Minibinder design against a Paenibacillus RimI-like acetylase

The starting design is a 65-residue minibinder that wraps around its target, the ribosomal protein S18 acetylase RimI-like enzyme from Paenibacillus. All structures and binding effects here are estimates from modeling, untested by experiment.

Target sequence: MALRIYTLQTLQETALWREAFAKGGLDRPIGYYADCFEANRGGTRITVLAEADGAIAGCGHVLKASGYALFREAGIAEVNDLNVLPEFRRRGVGGRLLDELEAIASRRYAPIGLGVGLDASYVPAQRMYANRGYGPDDRGLRLVRAPVEPGGLDRTADRLLYWAKALSAK

Starting design: MTLEELLALMDAGLDDPDAASARPGRNVAFDDFDPDEFADLLREMKAYYRELHEEGRIHLVDEVR

A model of the two together, with the target as the first chain:
């Protein structure tokens, strides 16, 4: 499998990303892809795409200012929307995406963190993050419940545990 | 939430493995995982959280994001 990881830079790449996720049954809400493109242009989000054998296989993002207030105040960048399309799962694509996101964060000498869901569907991810050195920061793992917002944000009302990893630049 | 409530939530959703992937903003990994080992993996992660709880390194009071 020829795998390439690259940073989102163009509207054409954004369209390919949307098309692949729609075809794979994981389309995001209307406006999500355009919002991500604008955030990339504005420097607040860095989106990476995985391409396997010429097809989009997955995505992941680093948010400079985390949506979690304690991380944002502590300068902890957030991995967000790390995902792999069903056809490309269990081939190392997720790990390659996370490697690149961590490399991006390390250039800034900032720690990185992420929210992890609690149900069974997240358990493999929890194991992966633990194996990669994610865990409690000085304040421990913290349970966060976001308020439900208009526009289909009922998914953000779910509980997440926020994990952090110190990235060494020296 | 109590530790036992957290552990019970980890048992939820066993019949919908793609639910997390459908939610934008969620972090899901599909690598380095053998489905035949899922029960052992679940047990391992529960033990990890139990250990953190005993050490005072996990805080289960809901915070606002």
């Amino acid at each position: 499998m020829a795998l390439r990881i690259y940073t989102l830079q163009t509207l054409q790449e954004t369209a390919l990303w949307r098309e692949a996720f729609a075809k794979g049954g994981l389309d995001r809400p209307i406006g999500y892809y355009a919002d991500c493109f604008e955030a990339n242009r504005g420097g607040t989000r860095i989106t990476v795409l995985a391409e396997a054998d010429g097809a989009i296989a997955g995505c992941g993002h680093v948010l400079k200012a985390s949506g979690y207030a304690l991380f944002r105040e502590a300068g902890i960048a957030e991995v967000n929307d790390l995902n792999v399309l069903p056809e490309f799962r269990r081939r190392g694509v997720g790990g390659r995406l996370l490697d690149e996101l961590e490399a991006i964060a390390s250039r800034r000498y900032a720690p990185i963190g992420l929210g992890v869901g609690l149900d069974a569907s997240y358990v493999p991810a929890q194991r992966m993050y633990a194996n990669r050195g994610y865990g409690p920061d000085d304040r421990g793992l913290r349970l966060v419940r976001a308020p439900v917002e208009p526009g289909g944000l009922d998914r953000t009302a779910d509980r997440l545990l926020y994990w952090a990893k110190a990235l060494s630049a020296k | 939430m109590t530790l036992e409530e957290l552990l019970a939530l980890m048992d939820a959703g066993l019949d919908d493995p793609d639910a997390a992937s459908a939610r934008p903003g969620r972090n899901v990994a599909f690598d380095d995982f053998d489905p035949d080992e899922f029960a052992d993996l679940l047990r391992e992660m529960k033990a990890y959280y139990r250990e953190l709880h005993e050490e005072g390194r996990i805080h289960l009071v809901d915070e606002v994001r």

The binder's first helix lies by target L118 and A120. Its short second helix leads into a central loop that follows target V79 to N83. The third helix covers target V123 to R127 and reaches W163, and the tail pairs its backbone with target L141 to R145.

According to the prediction, the D62E, V64E mutant binds better than the starting design. E62 keeps the salt bridge to target R159 and now rests against target L143 instead of R145, while E64 only grazes the surface. Extra reach and negative charge plausibly suit this arginine-rich patch, though neither replacement is tested alone. This mutant becomes the current lead.

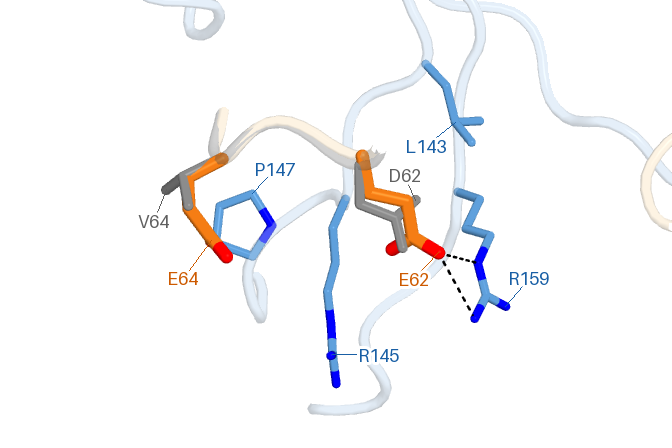
D62E and V64E near target L143, R145 and R159, with old side chains gray, new ones orange and target residues blue. These views use one predicted model apiece and draw its polar contacts as dashes; the text follows the consensus of the predictions, so the two can differ.

When S21G, F38G, H59D and E63T are introduced into the current lead, predicted binding weakens. G21 loses the serine's hydrogen bonds to target N83 and R89, and G38 gives up the ring's contact with target A120, V123 and P124. T63 drops the links to target Y68 and R142, although D59 picks up a salt bridge to R142. Stripping a large hydrophobic side chain from the third helix is one likely cost.

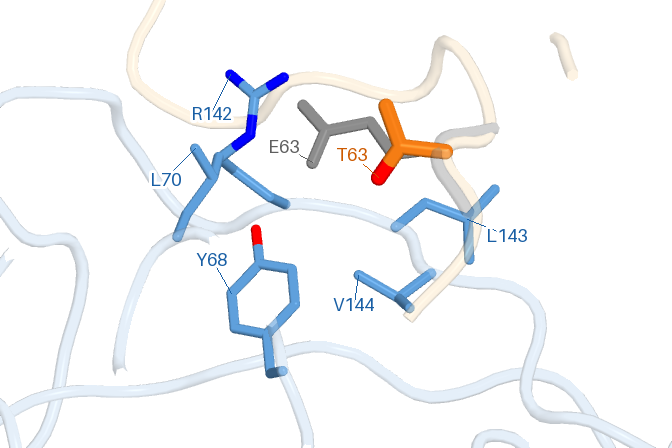
E63T near target Y68, R142 and L143.

A19T, F33M, E44D and I58W together are expected to make the binder far less potent than the current lead. M33 no longer covers target P124, and W58 keeps target L141 but loses L161. D44 still pairs with target R127, and position 19 has little contact either way. The lost nonpolar contacts may explain the drop, with tryptophan perhaps too bulky for the isoleucine's place.

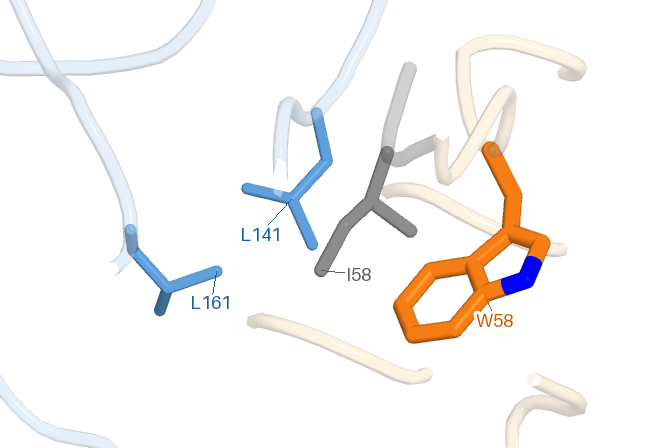
I58W beside target L141 and L161.

The modeled effect of A12V with A19Q is to leave binding about as it is. Position 12 holds target A120 through its backbone, which valine does as well as alanine, and Q19 finds no lasting partner. The current lead stays.

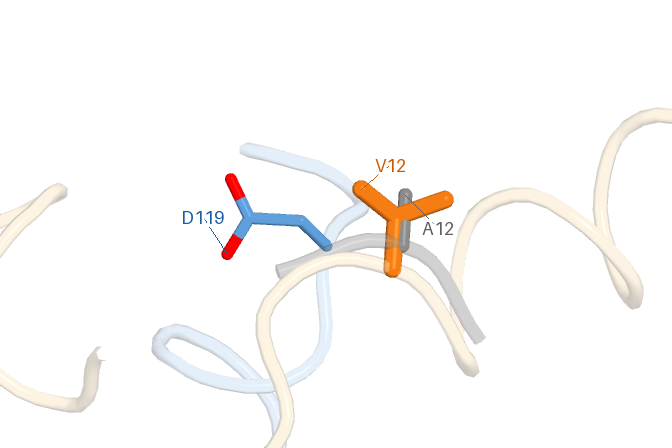
A12V near target D119.

Predicted binding after E55Q is essentially the same. Neither side chain at this third-helix position engages the target, so the charge appears dispensable. The replacement is not kept.

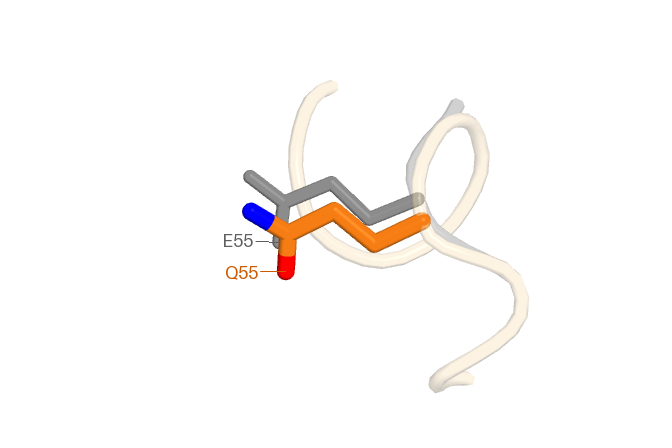
E55Q, with no target residue close enough to be drawn.

The L14M, Y48H, Y49S, L52F mutant is predicted to lose much of the current lead's affinity. It cannot be placed reliably on the target, so its contacts are unknown. In the current lead, L14 touches target A120, Y48 meets target W163 and L52 meets target L141. Y49 hydrogen-bonds to target Q126 while lying against L141, L161 and W163. Serine could not fill that space, making Y49S a reasonable suspect.

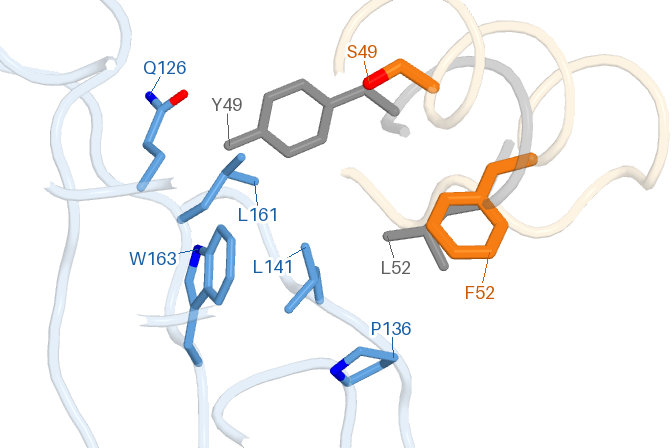
Y49S and L52F laid onto the earlier pose, near target Q126, L141, L161 and W163.

According to the prediction, the L14R, R26H, V28G, E62D mutant binds no differently from the current lead, which is retained. H26 gives up the salt bridge to target D158 but hydrogen-bonds to target S121 and R89. G28 loses its backbone pairing with target L82, R14 only brushes target A120, and D62 still pairs with target R159. The new loop contacts may offset the lost ones.

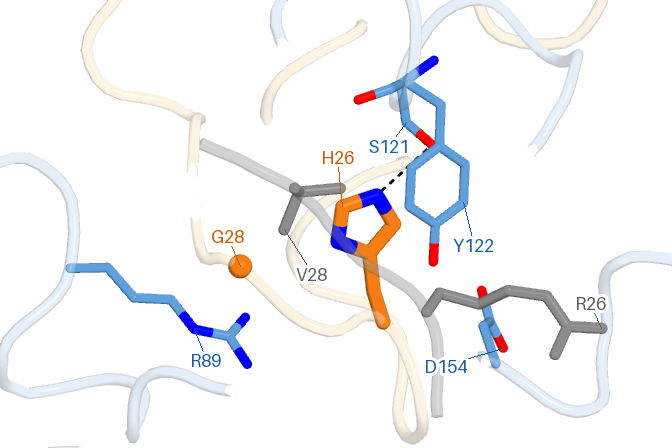
R26H and V28G near target R89, S121 and Y122, with the old binder laid onto the new pose.

With R57I, I58V, L60V and E63P introduced, computed binding is greatly weakened. The tail loses its backbone bonds from position 57 to target L141 and from position 63 to target L143 and R145. The shorter V58 no longer reaches target L161, and V60 makes no lasting contact. Proline has no backbone NH to donate, so it probably suits this strand-like pairing poorly.

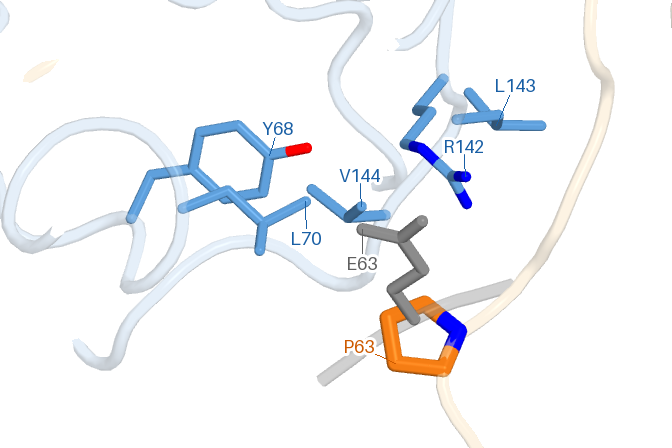
E63P near target R142, L143 and V144.

S21A, L41D, E62D and E64V are expected to render the binder less potent than the current lead. A21 lacks the hydroxyl that bonds to target N83 and R89. D41 stays by target R127 but loses V123 and P124, nonpolar neighbors that are a poor match for a carboxylate. The other two replacements undo the earlier gain's substitutions, so the cost could have several sources.

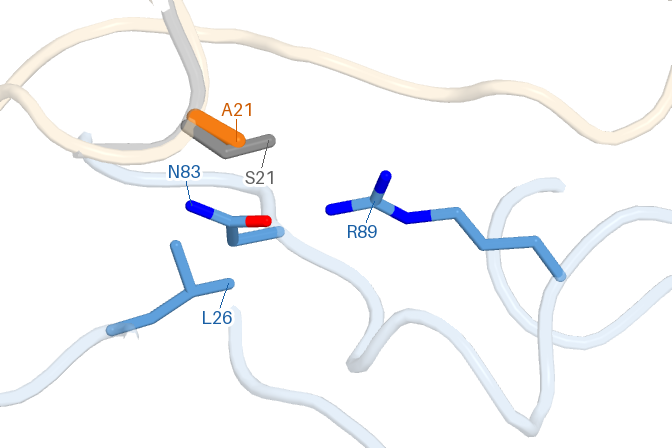
S21A near target L26, N83 and R89.

What M10F does to predicted binding is weaken it. The ring at the end of the first helix touches target L118, D119, V123 and Q126, but the backbone hydrogen bond to target A120 disappears. The added bulk may push the backbone out of position, at a cost the new contacts do not repay.

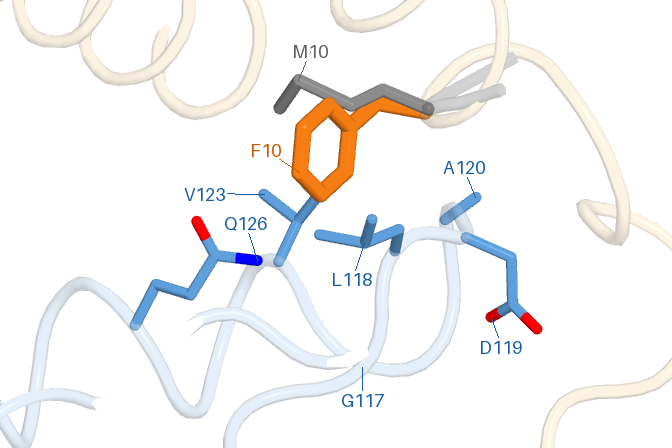
M10F among target L118, D119, A120, V123 and Q126.

Modeled binding after G25L, N27Q, E64V and R65L is weaker. N27 hydrogen-bonds to the target backbone along V79 to L82 and at G115, whereas Q27, one methylene longer, turns to target Y122 and loses that network. L25 adds contact with target P29 and Y32, and V64 remains peripheral. L65 trades polar links to target E78 and Y162 for nonpolar contact. The added hydrophobic surface seems not to make up for the lost polar bonds.

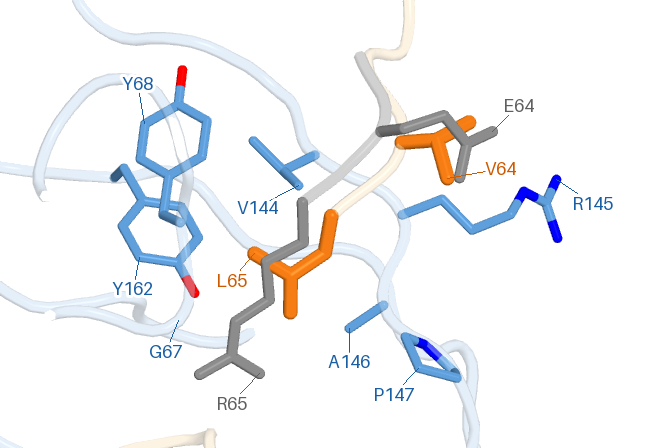
R65L and E64V near target Y68, V144, P147 and Y162.

The H59N mutant is expected to keep the affinity of the current lead, and is not adopted. N59 loses the histidine's contacts with target R139, G140 and R142 but preserves the backbone pairing with target L141 and L143. The main chain appears to do the important work here.

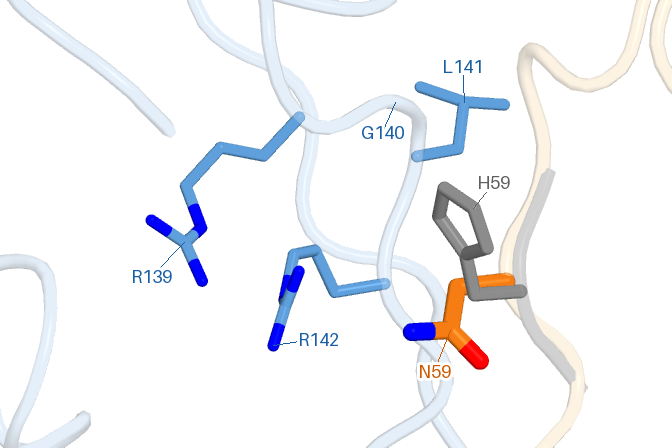
H59N beside target R139, G140, L141 and R142.

According to the prediction, the M10R mutant binds far worse than the current lead. The arginine hydrogen-bonds to target Q126 and the backbone of L118, but binder positions 10, 12 and 14 all lose their hold on target A120. As with phenylalanine, a larger side chain seems to dislodge this segment, and a charge in partly nonpolar surroundings may add to the cost.

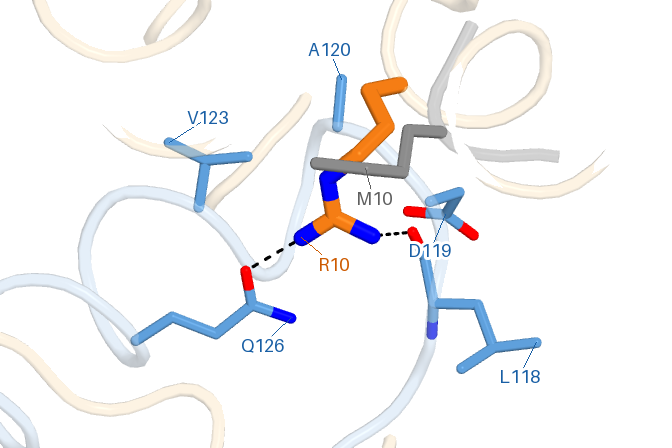
M10R near target L118, A120 and Q126.

When F30A is introduced, predicted binding improves. F30 lies against target R89 and bonds through its backbone to target R90, while A30 sits by target P124. Nearby, binder A29 gains backbone pairing with target L82, and binder R26 a bond to target N83. Removing the ring may let the central loop settle more favorably, although a few other hydrogen bonds are lost. This mutant becomes the current lead.

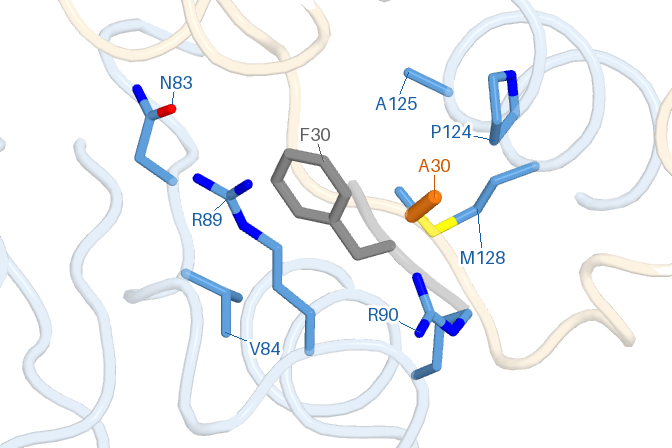
F30A near target N83, R89, R90 and P124.

R26K with L52I is expected to leave the binder less potent than the current lead. Despite keeping the positive charge, K26 loses the links to target D158 and P147, and neighboring binder G25 loses its bonds to target N80 and D81. I52 keeps target L141 but not P136. Since an earlier mutant tolerates losing the D158 salt bridge, the disturbed loop or the branched residue in the helix may matter more.

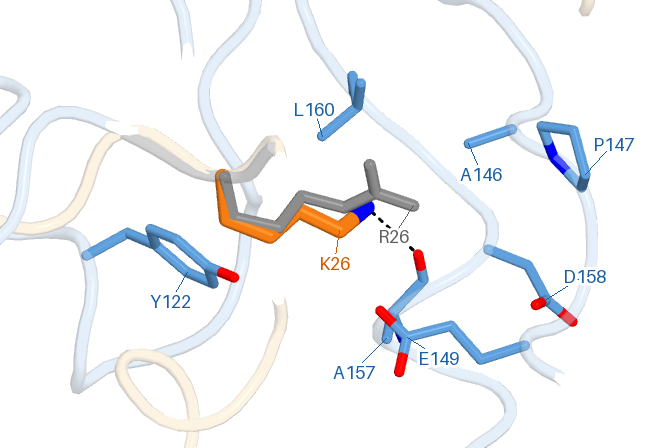
R26K near target Y122, P147 and D158.

The computed effect of L6M, G25A, N27L and E62K is to weaken binding sharply. L27 cannot make the asparagine's side-chain hydrogen bonds, and A25 loses the bonds to target N80 and D81. K62 brings positive charge to target R145 and R159 and stops making contact. M6 adds a contact with target L161, but the binder's whole pose shifts. Both the loop and the charge reversal are plausible causes.

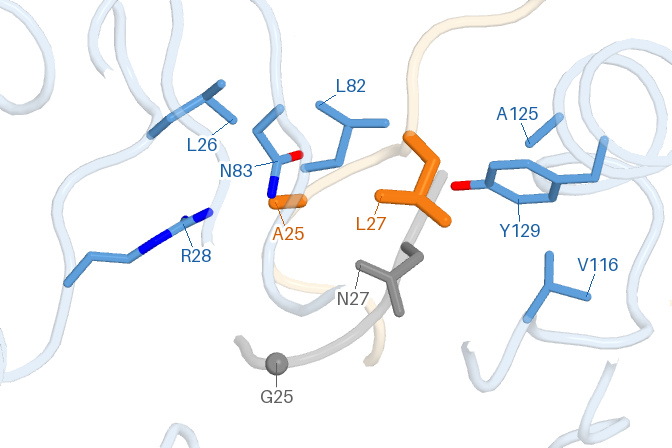
N27L and G25A near target L82, N83 and Y129, with the old binder laid onto the new pose.

Predicted binding after R57L and V61T is about the same. Leucine reproduces the arginine's contact with target P136 and its backbone bond to target L141, suggesting that the charge is unnecessary. Position 61 only skims target L143 in either form. The current lead stays.

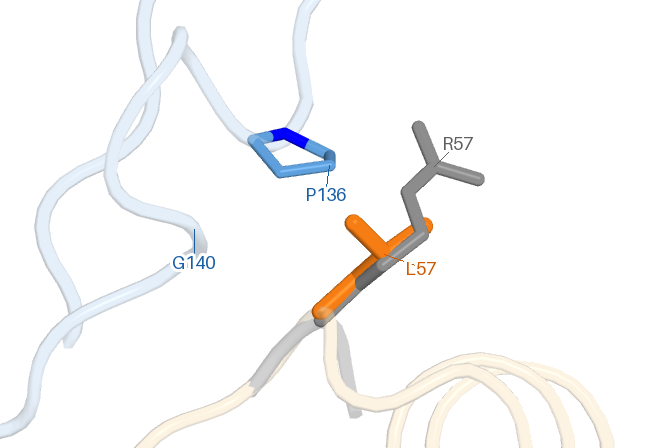
R57L beside target P136 and G140.

The L9I, L41I, R57L, E63Q mutant is predicted to gain affinity. I9 adds target D119 to its contact with L118, I41 touches only target R127, and L57 behaves as before. Q63 loses the links to target Y68 and R142 but keeps the backbone pairing. Binder G25 and A22 gain backbone bonds to target D81 and R28, respectively. These contacts do not clearly explain the gain. The mutant becomes the current lead, with all four replacements.

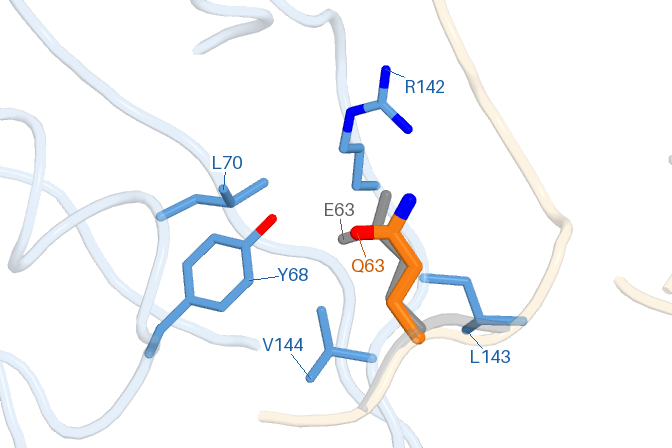
E63Q near target Y68, R142 and L143.

According to the prediction, the D18E, L57V mutant binds worse than the current lead. E18 keeps the salt bridge to target R89, and V57 keeps target P136 and L141, so the direct contacts offer no explanation. Binder I58 does lose target L161, which hints at a small shift in the tail.

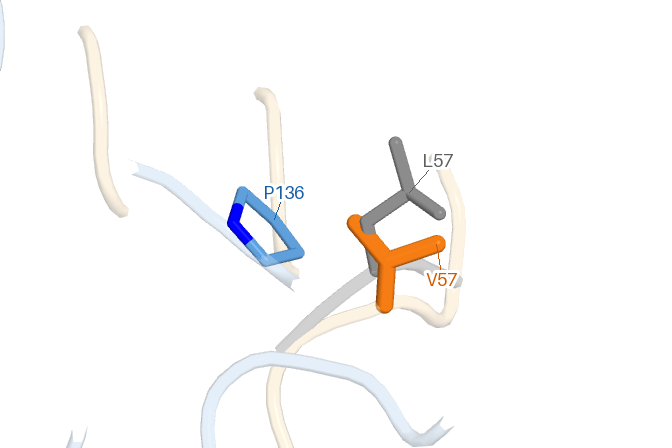
L57V beside target P136.

The best design overall carries L9I, F30A, L41I, R57L, D62E, E63Q and V64E. It is predicted to bind far better than the starting design, and its interface is modeled with confidence.

Final design: MTLEELLAIMDAGLDDPDAASARPGRNVAADDFDPDEFADILREMKAYYRELHEEGLIHLVEQER

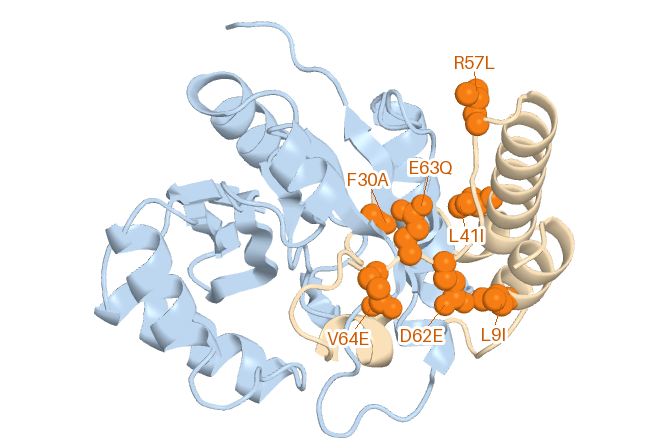
The final complex, with the target pale blue, the binder pale orange and side chains that differ from the start as orange spheres.

The predictions favor a central loop that fits closely along target V79 to N83, with glycine at binder position 25, asparagine at 27 and a small residue at 30, preceded by serine at 21. In the first helix they favor methionine at 10 over phenylalanine or arginine. The third helix appears to need hydrophobic side chains at 38 and 41 by target V123 to R127, and tyrosines at 48 and 49 by target W163. Of these preferences, only positions 10 and 30 are isolated by single replacements.

In the tail, the predictions favor unbroken backbone pairing with target L141 to R145, isoleucine at 58 to reach target L161, and an acidic residue at 62 facing target R159. Binder positions 12, 55, 59 and 61 tolerate the replacements tried, as does 57 with leucine. The changes to avoid, judging from the mutants that contain them, are proline in the paired tail, positive charge at 62, loss of the large aromatic side chains on the third helix, and any trade of the central loop's hydrogen bonds for hydrophobic bulk.